Client: The target is a polymerase beta nucleotidyltransferase domain-containing protein from a candidate division TM6 bacterium: MSLKPEYKEKILGILTVLFPTAKIYLFGSRAGDKHGEMSDIDIAIEDITEIEPRRMGEAKNMLGESLIPYKIDIVNFHKVSKEMQYFIKKDGILWKS

The starting binder is a nanobody, numbered sequentially along its chain: QVQLVETGGGLVQPGGSLKLSCAASGSLFRFNSFGWYRQAPGKQRELVATMTLFGETTSEDSVKGRFTISRDNAKNTVYLQMNSLKPEDTAVYYCNAESQLEPGVEYWGQGTQVTVSS

Structure prediction before any mutation:
Amino acid sequence: MSLKPEYKEKILGILTVLFPTAKIYLFGSRAGDKHGEMSDIDIAIEDITEIEPRRMGEAKNMLGESLIPYKIDIVNFHKVSKEMQYFIKKDGILWKS
Amino acid sequence: QVQLVETGGGLVQPGGSLKLSCAASGSLFRFNSFGWYRQAPGKQRELVATMTLFGETTSEDSVKGRFTISRDNAKNTVYLQMNSLKPEDTAVYYCNAESQLEPGVEYWGQGTQVTVSS
Repeated sequence: MSLKPEYKEKILGILTVLFPTAKIYLFGSRAGDKHGEMSDIDIAIEDITEIEPRRMGEAKNMLGESLIPYKIDIVNFHKVSKEMQYFIKKDGILWKS
Repeated sequence: QVQLVETGGGLVQPGGSLKLSCAASGSLFRFNSFGWYRQAPGKQRELVATMTLFGETTSEDSVKGRFTISRDNAKNTVYLQMNSLKPEDTAVYYCNAESQLEPGVEYWGQGTQVTVSS
């Protein structure tokens, strides 16, 4: 997809510190065929252990301070619906395994 | 938060057509499944048509082949195309959205009246 590599690397740098064992997926419009320049960056975090809500809050804060010029939404893969889990796995892009 | 507004209802003769629109506000429109429901006077609200996150659609038997649900993600809008309308289709039609990011979270519009009468 057309996201600058430095933005991907910065996002992964933050998320890997907070979720070192998680798989990380890009999903939504930036993972698909069609998106605008101002499309949100939608990220799913699939960890092998339960993610504490406080940890998700820390991730959101650090991403919000990153100077990346797009809104970044992160979700806990295990807390979304089964339909959404299937969508992320089917149409998303695995950024980190 | 998703907020839903239905438009497009009205009075139509039997055999006619209407297209209902459900305009959704909110940043997460794309991550909801949608449904159209209707409630005739004195009856319980009933499901008419659904659309999954993947765009798979279903219609109830009473409207199969006549009603089609669709979406336009660029406009954050879900549609119900209603063809070959019958008097028994008279009801208030409601749009419903179910969050796929927050299971159990559901949104309803206020409804739009469809009246099929000669």

Where does it sit?

Consultant: Its CDR1 Phe31 rests against the target's Phe27, Gly28, Asp42 and Met84. CDR2's Leu53 and Phe54 cover a helical patch formed by the target's Glu83, Met84, Tyr86 and Phe87. CDR3's Gln100, Leu101 and Pro103 lie along the target's Val80, Ser81 and Met84. All structures and binding effects here are computed predictions and may be mistaken.

Client: What does Leu53Lys do in CDR2?

Consultant: It scores far below the starting design. Leu53 packs against the target's Glu83, Met84 and Phe87, with a backbone hydrogen bond to Glu83. Lysine leaves no reliable pose, probably because its charge suits the two nonpolar neighbors poorly, despite the nearby glutamate.

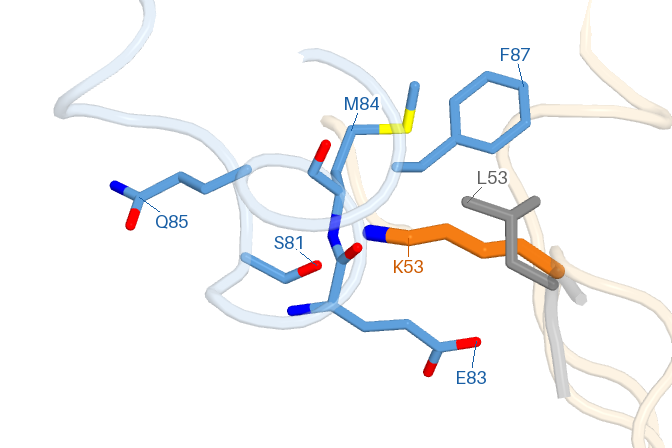
Leu53Lys overlaid on the earlier pose near the target's Glu83, Met84 and Phe87, with the old side chain gray, the new one orange and target residues blue. These views use one predicted model apiece and draw its polar contacts as dashes; the text counts only contacts that most of the models share.

Client: And Phe34Val/Thr52Asn/Leu53Ile?

Consultant: That is predicted to be deleterious. Beforehand, Phe34 in CDR1 has no lasting target contact and Thr52 in CDR2 only grazes the target's Glu83. Isoleucine keeps position 53 nonpolar, yet the binder's placement becomes uncertain, and no single edit can be blamed.

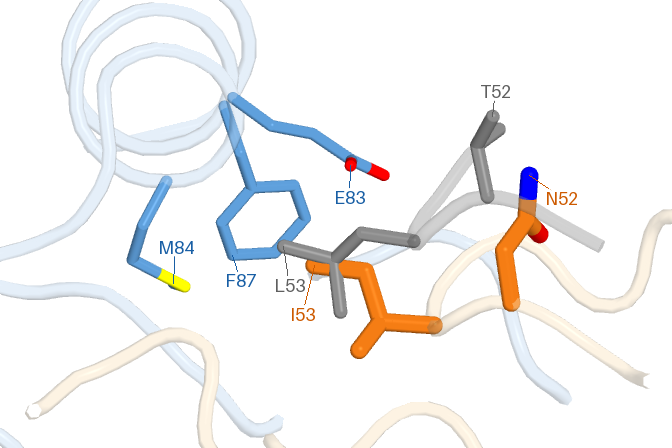
Leu53Ile and Thr52Asn beside the target's Glu83, Met84 and Phe87.

Client: How about Leu28Phe/Arg30Ile/Gln100Met?

Consultant: The variant scores far below the start and has no dependable pose. CDR1's Leu28 and Arg30 contribute little contact, but Gln100 hydrogen-bonds to the target's Ser81 through both backbone and side chain. Methionine lacks that side-chain amide, one possible cause among three edits.

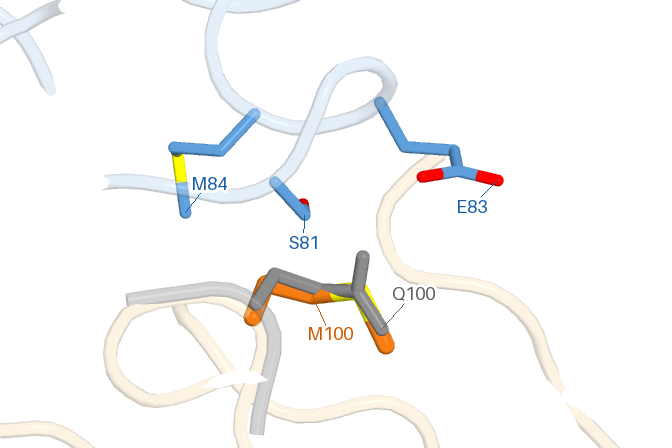
Gln100Met with the target's Ser81, Glu83 and Met84.

Client: What about Gln100Lys alone?

Consultant: It scores below the start. The pose is again uncertain, which suggests that a charged amine cannot replace the neutral amide bonding to the target's Ser81 beside Met84.

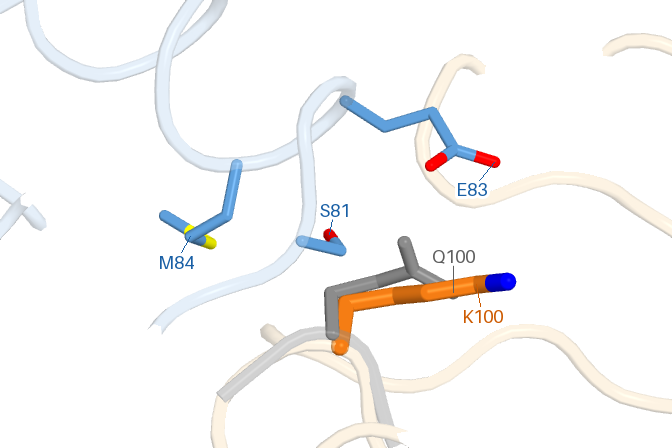
Gln100Lys near the target's Ser81, Glu83 and Met84.

Client: And Leu28Lys in CDR1?

Consultant: This is predicted to be beneficial and becomes the best design so far. Leucine makes no persistent contact, whereas lysine forms salt bridges with the target's Asp40, Asp42 and Asp73. Complementing that acidic cluster likely explains the gain. The binder's Phe31 also reaches the target's Phe87, Leu101 reaches its Phe27, and Phe54 adds a backbone hydrogen bond to its Glu83.

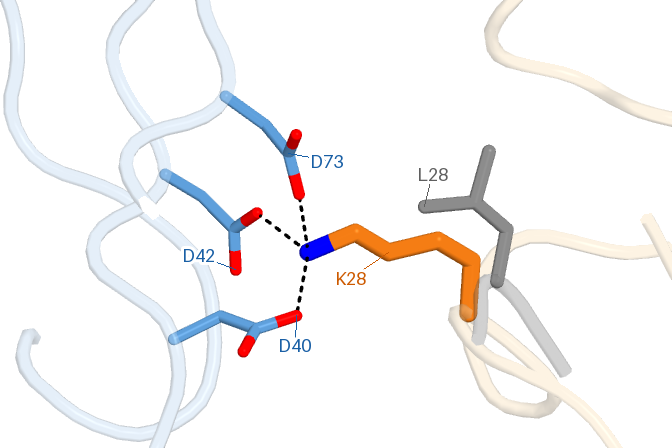
Leu28Lys with the target's Asp40, Asp42 and Asp73.

Client: What does Thr52Asn/Leu53Ile/Phe54Leu do on top of that?

Consultant: It scores above the Lys28 design, so all three edits carry forward. Asn52 packs against the target's Glu83, which threonine only brushes, and Ile53 keeps leucine's contacts. Leu54 gives up Glu83 but stays on the target's Tyr86 and Phe87. The loop may fit the helix better, though credit cannot be divided. Asn52 and Ile53 also appear in an earlier, lower-scoring variant, so context seems to matter.

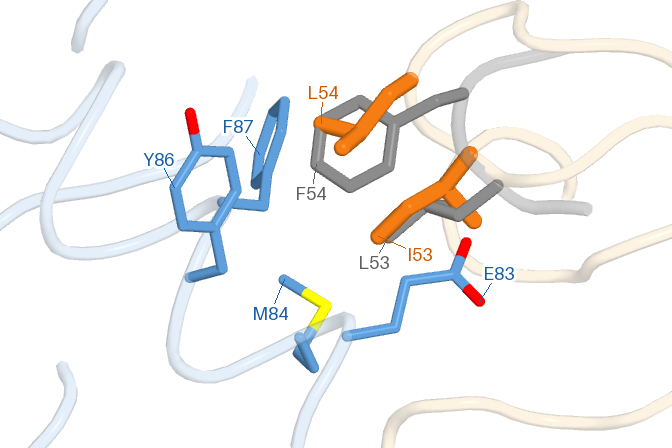
Leu53Ile and Phe54Leu beside the target's Glu83, Met84, Tyr86 and Phe87.

Client: How does Leu101Thr fare in CDR3?

Consultant: It scores below the best design so far. Leucine touches the target's Phe27 and Met84, while threonine keeps Met84 and trades Phe27 for Val75. A smaller, more polar side chain probably fills this nonpolar spot less well.

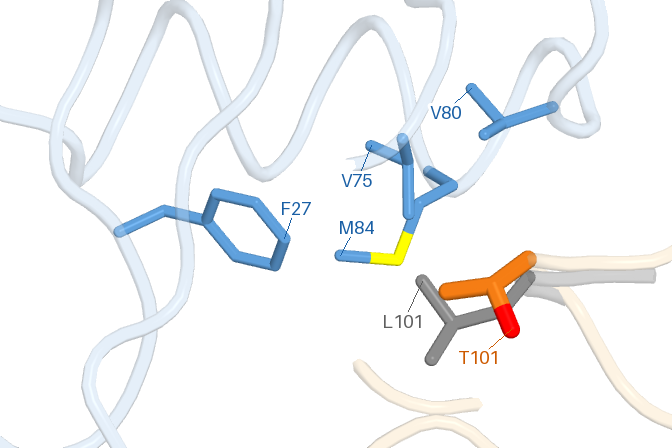
Leu101Thr among the target's Phe27, Val75, Val80 and Met84.

Client: And Phe31Glu?

Consultant: The edit is predicted to be strongly deleterious. The ring packs against the target's Phe27, Gly28, Met84 and Phe87. Glutamate retains only Met84 and puts a negative charge near the target's Asp42, so lost packing and repulsion probably both count. The binder's Arg30 also loses a hydrogen bond to the target's Ser29.

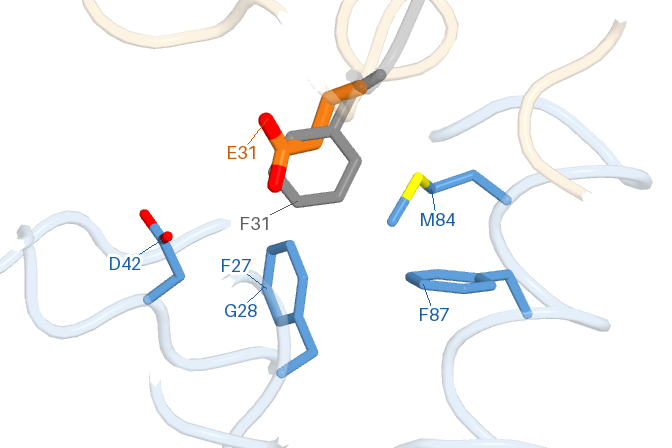
Phe31Glu with the target's Phe27, Gly28, Asp42, Met84 and Phe87.

Client: What happens with Pro103Asp in CDR3?

Consultant: It scores far below the best design so far. Proline lies against the target's Lys79, Val80 and Ser81, and aspartate yields no trustworthy pose, even with that lysine available. Proline's nonpolar ring or its restraint on the loop may be what is missed.

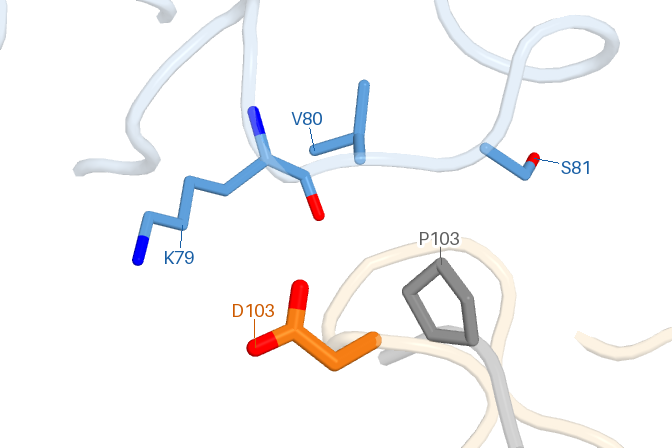
Pro103Asp near the target's Lys79, Val80 and Ser81.

Client: What about Leu54Arg?

Consultant: That is predicted to be deleterious. Leucine contacts the target's Tyr86 and Phe87, while arginine keeps only Tyr86, and the binder's Arg30 loses its bond to the target's Ser29. A nonpolar side chain seems to cover the aromatic pair better.

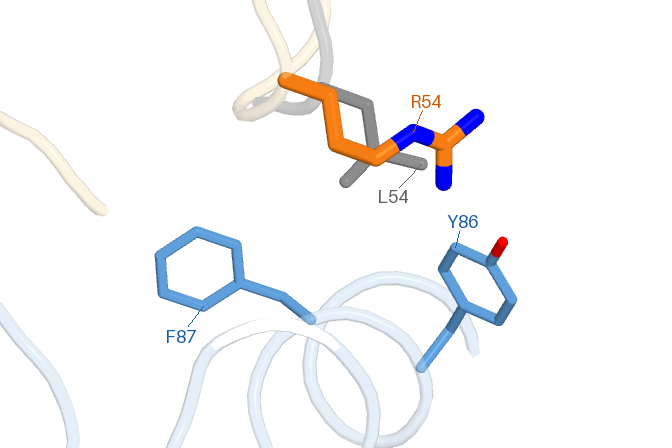
Leu54Arg beside the target's Tyr86 and Phe87.

Client: And Asn32Tyr in CDR1?

Consultant: It is predicted to be neutral and is not kept. Neither side chain makes lasting contact with the target, so the added ring apparently has nothing to engage.

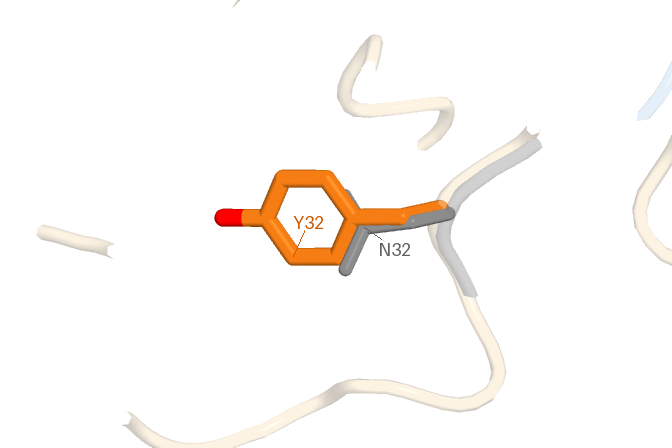
Asn32Tyr, with no target residue close enough to draw.

Client: How does Arg30Lys/Phe31Val/Gln100Glu compare?

Consultant: It scores far below the best design so far, with no reliable placement. Arg30's bond to the target's Ser29 is at stake, valine removes the ring at 31, and glutamate brings a negative charge near the target's Glu83. Any of these could contribute.

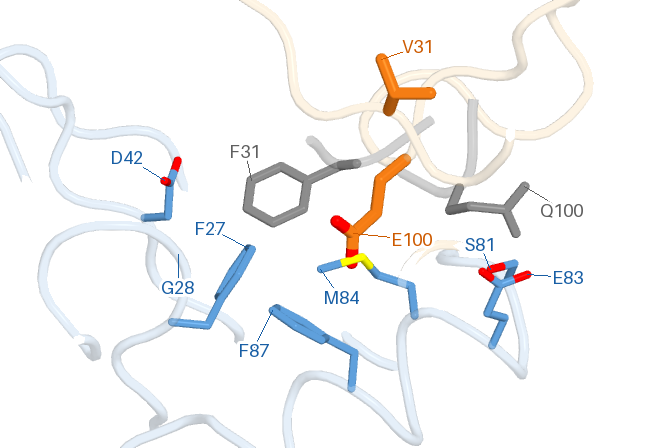
Gln100Glu and Phe31Val overlaid on the earlier pose near the target's Phe27, Asp42, Ser81, Glu83 and Met84.

Client: And Phe31Leu/Ile53Leu/Leu101Thr?

Consultant: This combination is predicted to be strongly deleterious, and its pose is uncertain. All three original side chains touch the target's Met84, so their shared packing may be disrupted. Leu101Thr is already unfavorable alone, but the other two edits are not isolated.

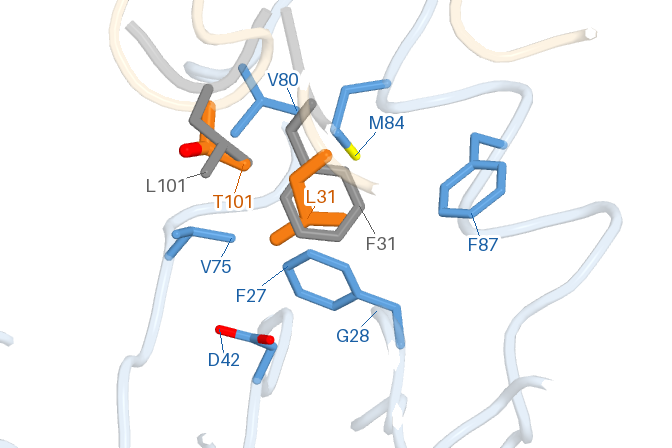
Phe31Leu and Leu101Thr around the target's Phe27, Val75, Met84 and Phe87.

Client: What about Arg30Thr/Asn52Tyr/Gln100Tyr?

Consultant: It scores far below the best design so far. The replaced residues contact the target's Ser29, Glu83 and Ser81, and no convincing pose remains. Two bulky rings may crowd the area around Glu83, though the edits cannot be separated.

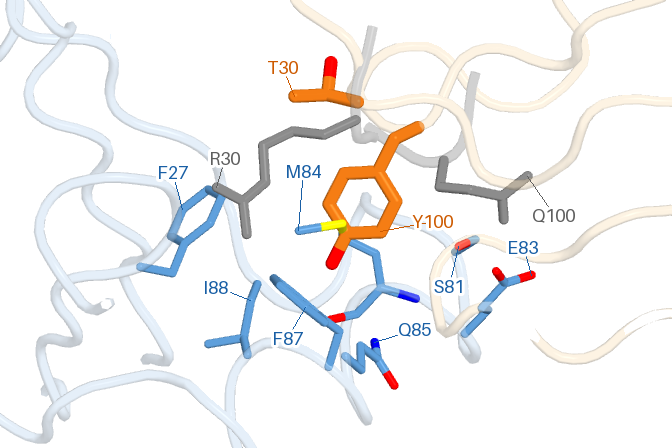
Gln100Tyr and Arg30Thr overlaid on the earlier pose, with the target's Phe27, Ser81, Glu83 and Met84.

Client: How does Lys28Arg/Arg30Gly/Leu101Tyr do?

Consultant: It is predicted to be strongly deleterious. Arg28 bridges only to the target's Asp73, losing Asp40 and Asp42, and Gly30 drops the bond to its Ser29. Tyr101 leaves the target's Phe27 and Met84 to touch Val75 and hydrogen-bond to the Ile74 backbone. Those new contacts apparently cannot offset the combined losses.

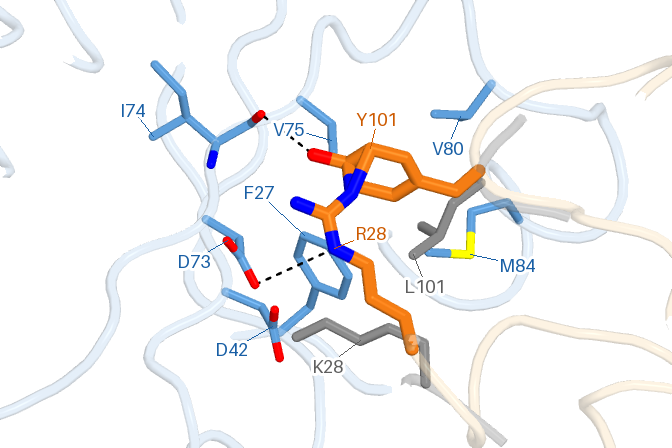
Leu101Tyr and Lys28Arg with the target's Phe27, Asp42, Asp73, Ile74, Val75 and Met84.

Client: And Gln100Tyr/Leu101Val/Pro103Met, all in CDR3?

Consultant: The variant scores far below the best design so far and cannot be placed with confidence. It removes the amide bonding to the target's Ser81, shortens the side chain on its Met84 and replaces the proline on its Val80. The loop's fit probably suffers, with each edit's share unknown.

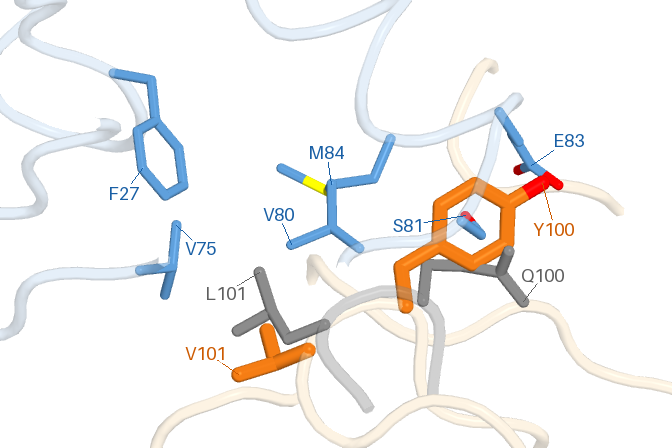
Gln100Tyr and Leu101Val overlaid on the earlier pose near the target's Phe27, Val80, Ser81 and Met84.

Client: What does Phe31Tyr/Phe34Val/Glu56Asp do?

Consultant: It scores above the best design so far, and all three edits are kept. Tyr31 preserves the ring's packing and adds a hydrogen bond to the target's Asp42. Position 34 and CDR2's position 56 have no stable target contact before or after. The hydroxyl is therefore a plausible cause, though it is not isolated. The gain comes despite Arg30 losing the target's Ser29 and Leu101 losing its Phe27.

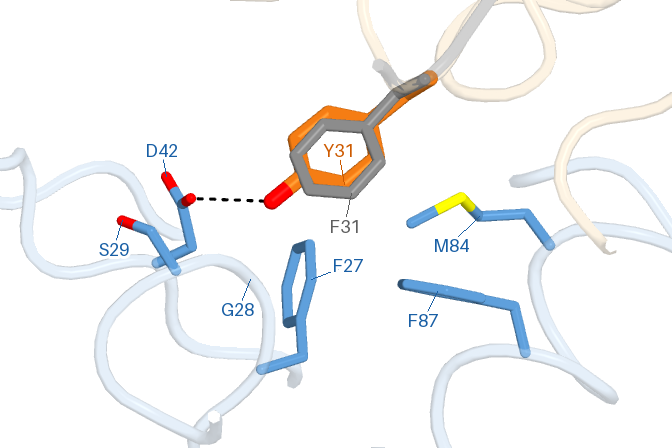
Phe31Tyr with the target's Phe27, Gly28, Asp42, Met84 and Phe87.

Client: And Leu54Thr?

Consultant: That is predicted to be deleterious. Leucine packs on the target's Tyr86 and Phe87, whereas threonine only skims its Glu83 and Phe87. It is probably too short and polar to cover the rings.

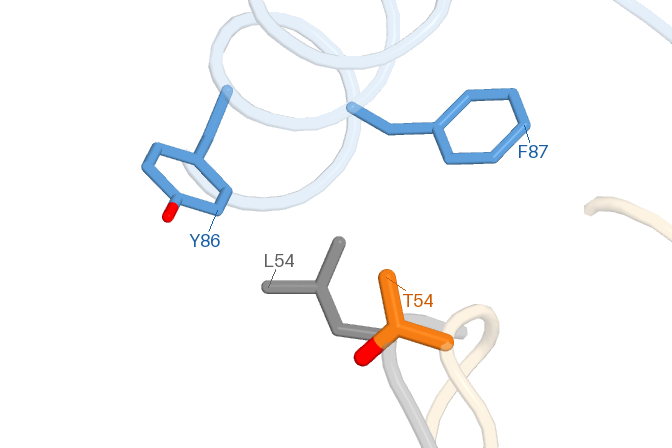
Leu54Thr beside the target's Tyr86 and Phe87.

Client: Which design is best overall?

Consultant: The one carrying Leu28Lys/Phe31Tyr/Phe34Val/Thr52Asn/Leu53Ile/Phe54Leu/Glu56Asp. It scores far above the start, and its interface is predicted with confidence.

Its sequence is: QVQLVETGGGLVQPGGSLKLSCAASGSKFRYNSVGWYRQAPGKQRELVATMNILGDTTSEDSVKGRFTISRDNAKNTVYLQMNSLKPEDTAVYYCNAESQLEPGVEYWGQGTQVTVSS

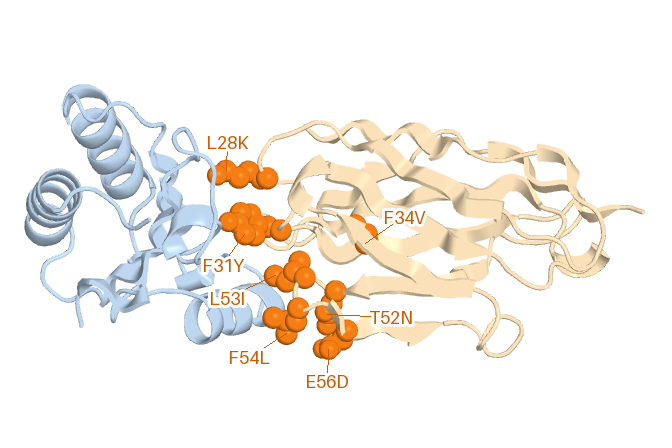
The whole final complex, with the target pale blue, the binder pale orange and side chains that differ from the start as orange spheres.

Client: So what does this target want from a binder?

Consultant: The predictions favor lysine at binder position 28, facing the target's Asp40, Asp42 and Asp73, and an aromatic ring at 31 against its Phe27, Met84 and Phe87. Tyrosine there can also hydrogen-bond to Asp42. In CDR2, they favor Asn52 against the target's Glu83, together with nonpolar Ile53 and Leu54 covering its Met84, Tyr86 and Phe87. In CDR3, they favor keeping Gln100 bonded to the target's Ser81, Leu101 on its Met84 and Pro103 on its Val80.

They argue against an acidic side chain at 31 or 103, a basic one at 53, 54 or 100, and threonine in place of leucine at 54 or 101. The binder's charge appears best placed at the aspartate cluster, with nonpolar packing preserved around the target's Met84 and Phe87.